The target is ADP-ribosylation factor 3: MGNSISKVLGKLFGSKEMKILMLGLDKAGKTTILYKLKLNKIKTSTPTVGFNVETVTYKNVKFNMWDVGGQQRLRPLWRHYFPATTALIFVIDSSARNRMEEAKEELYSIIGEKEMENVVLLVWANKQDLKDAMKPQEVSDFLELEKNLKNQPWCVIGSNALSGQGLVEGLSWISNNTNVPKK

The starting binder is this nanobody, numbered sequentially rather than by an antibody scheme: QVQLQESGGGLVQAGGSLRLSCAASGRTSDLRQMGWFRQAPGKEREFVAAVSRRFDVTYNADSVKGRFTISRDNAKNTVSLQMNSLKPEDTAVYYCAASEYAPRYSDDYDYWGQGTQVTVSS

All structures and effects on binding here are computed, not measured.

Is the nanobody predicted to bind better with Y101R? Its Y101, in the CDR3 loop, rests against target R79. Yes, predicted binding improves, and Y101R enters the working design. The arginine forms salt bridges with target E113 and E115, which probably outweigh the cost of lying beside the equally positive R79.

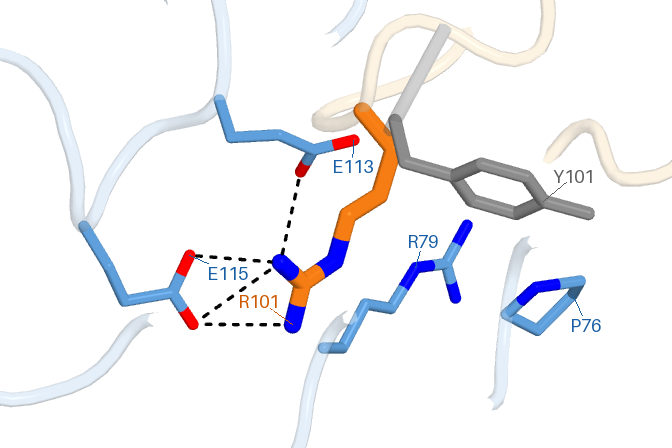
Y101R with target P76, R79, E113 and E115, showing the old side chain in gray, the new one in orange and target residues in blue. Here and below, any dashes link polar atoms that lie close in one sampled model; the text goes by what most predictions agree on, which may be fewer bonds.

In CDR1, R32 now touches target K114 and pairs with target E117. What is the effect of R32Y? Negative, by prediction. Tyrosine keeps the K114 contact but loses the salt bridge, and a rigid ring may suit this spot less than a flexible, charged chain.

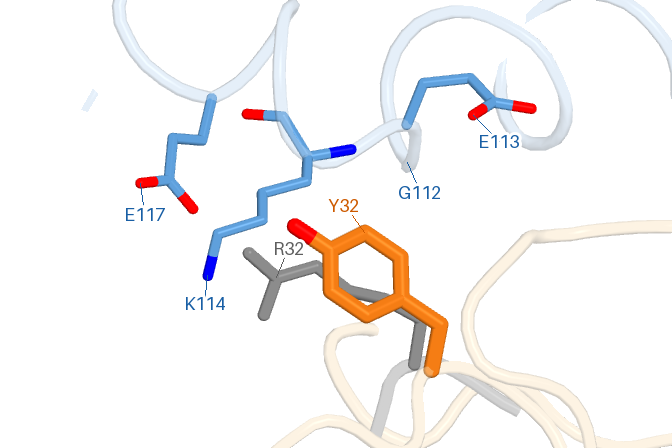
R32Y beside target G112, E113, K114 and E117.

What does R32Y+Y105R+S106G do to the interaction? Besides R32, it replaces CDR3's Y105, which touches target Q72 and hydrogen-bonds to target E105, and S106, whose backbone bonds to Q72. The modelled interaction loosens. Y32 now hydrogen-bonds to target E117, R105 forms a salt bridge with E105, and G106 only grazes Q72. R32Y is the likeliest cause, since it also hurts alone.

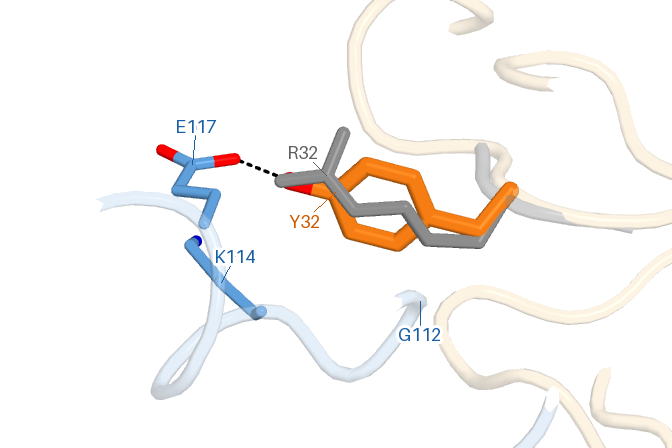
The R32Y substitution of this variant, with target G112, K114 and E117.

Is R101L a predicted gain-of-affinity substitution? It replaces the arginine that pairs with target E113 and E115. No, computed affinity falls sharply. The binder cannot be placed reliably on the target, so there are no new contacts to read. Presumably leucine, being uncharged and greasy, makes a poor partner for those glutamates.

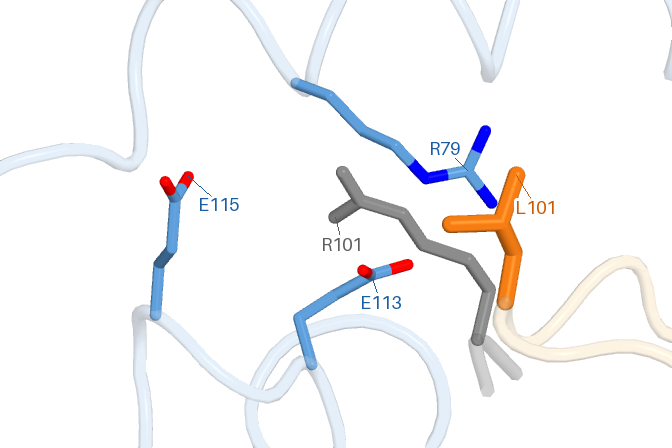
R101L with target R79, E113 and E115.

Is the nanobody expected to bind better with Y105R alone? The tyrosine lies against target Q72 and E105, hydrogen-bonding to the latter. No, predicted binding is about the same, and the working design keeps Y105. Arginine trades those contacts for a salt bridge to E105, apparently an even exchange.

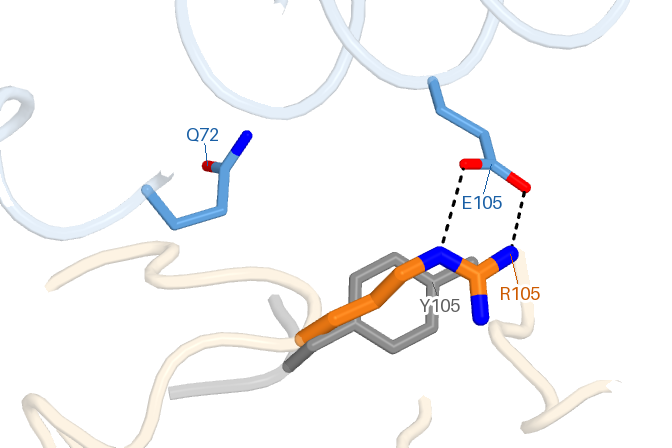
Y105R with target Q72 and E105.

Next door, the binder's R104 pairs with target E105 and E106, touches target S109 and sits near the positive target R75. What is the effect of R104Y? Neutral, as computed. Tyrosine lies against all of these residues and hydrogen-bonds to E105, while the binder's Y105 loses its own bond there. Added packing and relief from repulsion may offset the lost salt bridges.

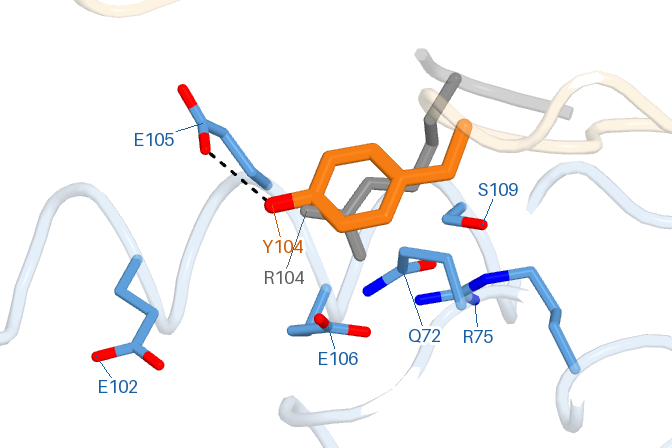
R104Y among target R75, E105, E106 and S109.

What does R54T do to the interaction? R54, in CDR2, donates a hydrogen bond to target Q152. The interaction is predicted to loosen. The short, branched threonine makes no lasting contact with the target, although the missing bond alone may not explain the drop.

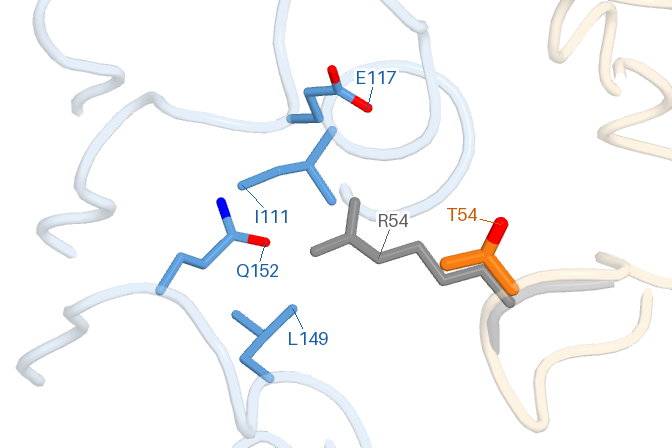
R54T with target I111, E117, L149 and Q152.

Is R104W, which replaces the arginine paired with target E105 and E106, predicted to raise affinity? No, expected affinity is essentially unchanged, and R104 stays. Tryptophan leans on target E105 and S109, and the binder's Y105 again loses its hydrogen bond. With tyrosine and tryptophan both tolerated, this position seems not to need a charge.

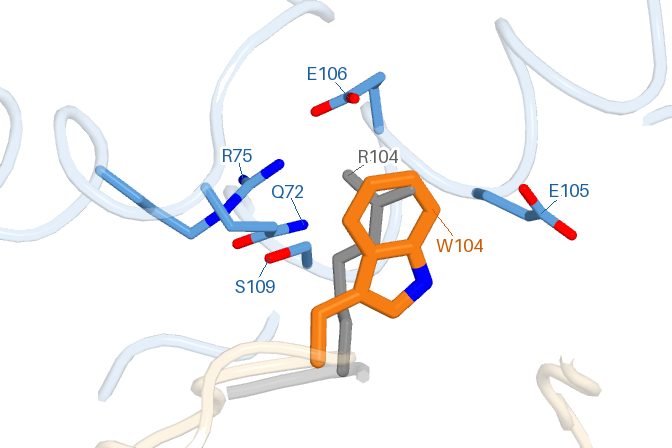
R104W among target R75, E105, E106 and S109.

What is the effect of P103L+Y105R+S106G? In CDR3, P103 has no stable target contact, Y105 touches target Q72 and E105, and the S106 backbone bonds to Q72. The predicted effect is positive, and all three substitutions join the working design.

L103 brushes target Q72 and S109, R105 pairs with target E105, and G106 has no lasting contact. The binder's R104 gains a bond to the backbone of target G70 but loses its salt bridge to E105, and its R101 lets go of target E115. Removing a proline and adding a glycine may let the loop settle differently. Y105R alone is neutral, so the gain seems to need at least one of its companions, but neither is tested separately.

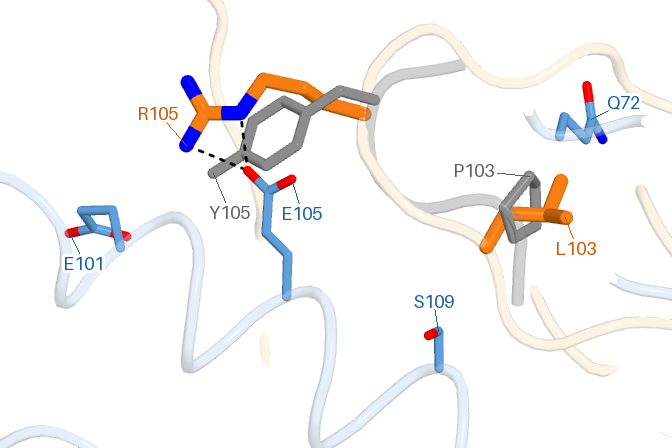
Y105R and P103L with target Q72, E101, E105 and S109, the old binder overlaid on the new pose.

In this working design, R32 only skims target K114. What does R32Y do to the interaction now? It loosens it greatly, according to the prediction. Tyrosine settles against target G112, while CDR3 loses contacts with target G70, Q72 and G112. There is no E117 salt bridge to lose this time, which suggests that the ring itself fits poorly and disturbs how the binder sits.

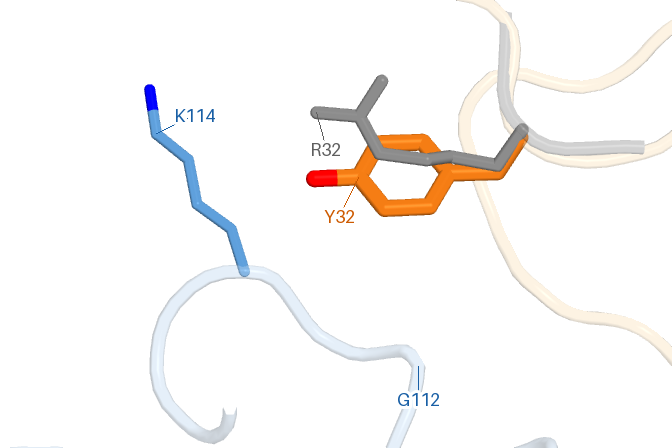
R32Y with target G112 and K114.

Is F55Y a predicted gain-of-affinity substitution? F55, in CDR2, nestles among target Y108, I111, G112, N148 and L149. No, computed affinity holds steady, and F55 stays. Tyrosine keeps most of that packing and adds hydrogen bonds to target Q152 and the I111 backbone. Those bonds may only repay the cost of taking a hydroxyl out of water.

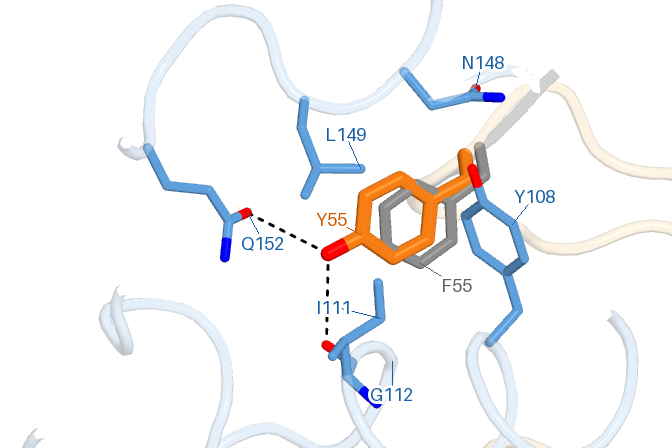
F55Y among target Y108, I111, N148, L149 and Q152.

Is the nanobody predicted to bind better with R54S+Y59W+R104T? R54 currently bonds to target Q152 and the backbone of target I111, and CDR2's Y59 touches target E105. R104 reaches target G70, R75, E105 and E106. No, modelled binding is worse. S54 loses touch with the target, W59 adds contact with target Y108, and T104 bonds to target Q72 but gives up the E106 salt bridge. The binder's D107 and D108 also lose hold of Q72. The losses probably outweigh the gains, though no single substitution can be blamed.

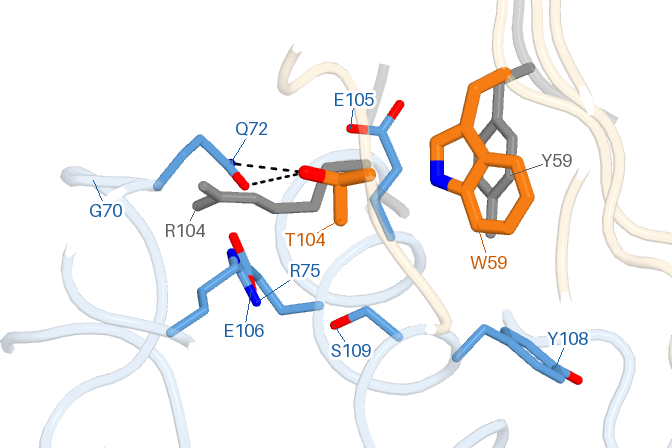
R104T and Y59W with target Q72, R75, E105, E106 and Y108.

The binder's V57, in CDR2, touches target Y108, while its R101 and R105 pair with target E113 and E105, respectively. What is the effect of V57I+R101E+R105W? Strongly negative, in the model. I57 adds contact with target N148, W105 leaves E105 for target Q72, and E101 places a negative charge beside E113. That charge reversal is a plausible culprit, given the leucine result at 101, but this variant does not isolate it.

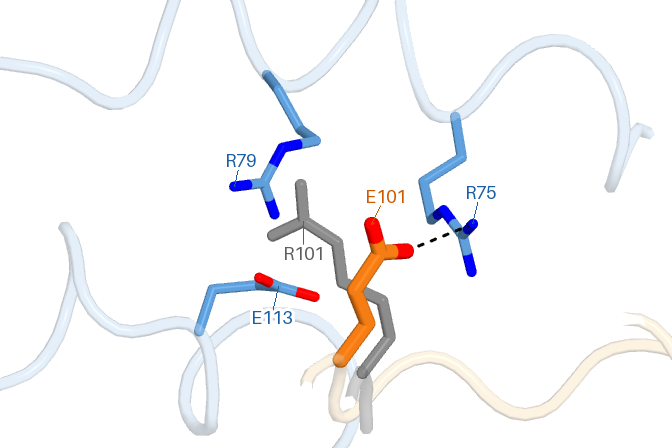
The R101E substitution of this variant, with target R75, R79 and E113.

What does R54N do to the interaction? It replaces the arginine bonded to target I111 and Q152. Nothing notable: the predicted interaction holds, and R54 stays. Asparagine loses those bonds and merely grazes target G112, so they appear dispensable. The contacts do not explain why asparagine is tolerated when threonine, in an earlier working design, is not.

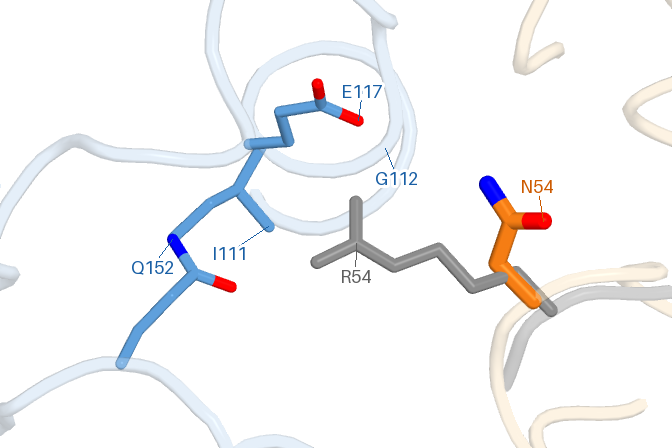
R54N with target I111, G112, E117 and Q152.

Is Q33A an expected gain-of-affinity substitution? Q33, in CDR1, makes no consistent contact with the target. Yes, predicted affinity improves, and Q33A joins the working design. Alanine makes no such contact either, but the binder's R32 gains a hydrogen bond to the backbone of target G112. Its Y59 also bonds to target S109 and the E105 backbone, while its R54 and R104 lose bonds to the target backbone. The benefit is probably indirect, with a smaller side chain letting nearby residues settle.

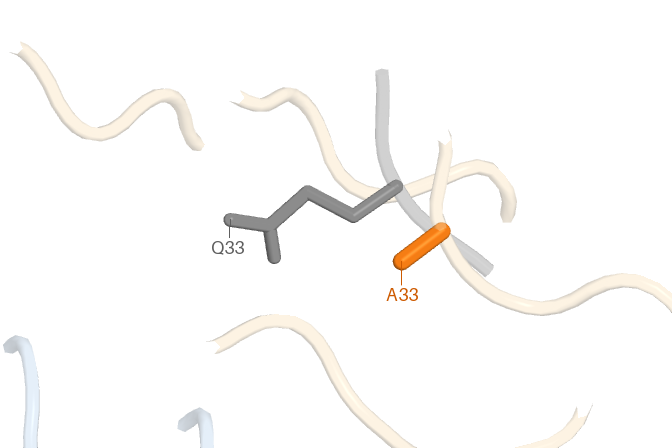
Q33A, with no target residue near enough to be drawn.

Is the nanobody expected to bind better with L103Y+R105P+G106R? The backbones of L103 and G106 now bond to target S109 and Q72, respectively, and R105 pairs with target E105. No, predicted binding is far worse. Y103 rests on S109, but P105 and R106 find no steady partner, and the binder's R32 and Y59 lose their newly gained bonds. Adding a proline while removing a glycine may deny the loop its preferred shape, though the individual effects cannot be separated.

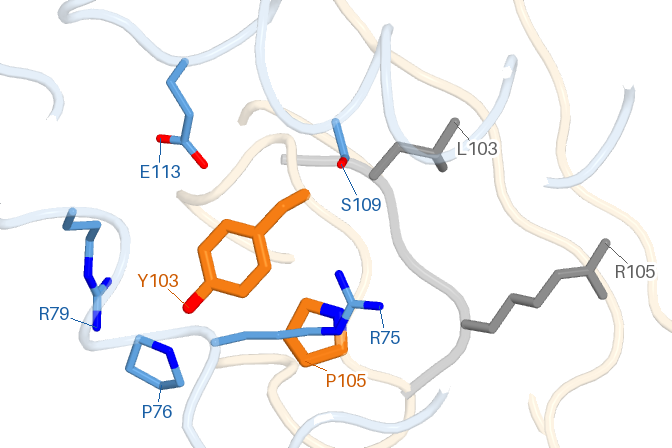
L103Y and R105P with target R75, P76, R79, S109 and E113, the old binder overlaid on the new pose.

The best design overall is Q33A+Y101R+P103L+Y105R+S106G, which has a confidently modelled interface and is predicted to bind far better than the start: QVQLQESGGGLVQAGGSLRLSCAASGRTSDLRAMGWFRQAPGKEREFVAAVSRRFDVTYNADSVKGRFTISRDNAKNTVSLQMNSLKPEDTAVYYCAASERALRRGDDYDYWGQGTQVTVSS

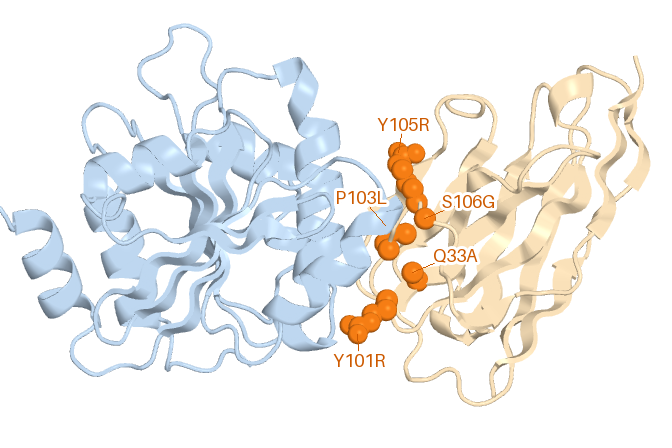
The final complex, with the target in pale blue, the binder in pale orange and side chains that differ from the start as orange spheres.

Against this target, the predictions favor a binder that meets its glutamates with arginines. The clearest case is R101, facing target E113 and E115. R32, near target K114 and E117, consistently beats tyrosine. R105 pairs with target E105, but shows a gain only alongside L103 and G106, which ultimately contact the target through their backbones. A small side chain at binder position 33 appears to help indirectly.

In CDR2, either phenylalanine or tyrosine at 55 covers the hydrophobic patch of target Y108, I111 and L149. Around it, the binder's D56 pairs with target K147, V57 touches Y108, and Y59 bonds to target E105 and S109, although none of these is varied alone. Binder position 104 accepts large aromatics without gain, and 54 accepts asparagine. The predictions argue against tyrosine at 32, threonine at 54 and leucine at 101. Less certainly, since the evidence comes from combined substitutions, they also disfavor an acid at 101 and a stiffer backbone at 105 and 106.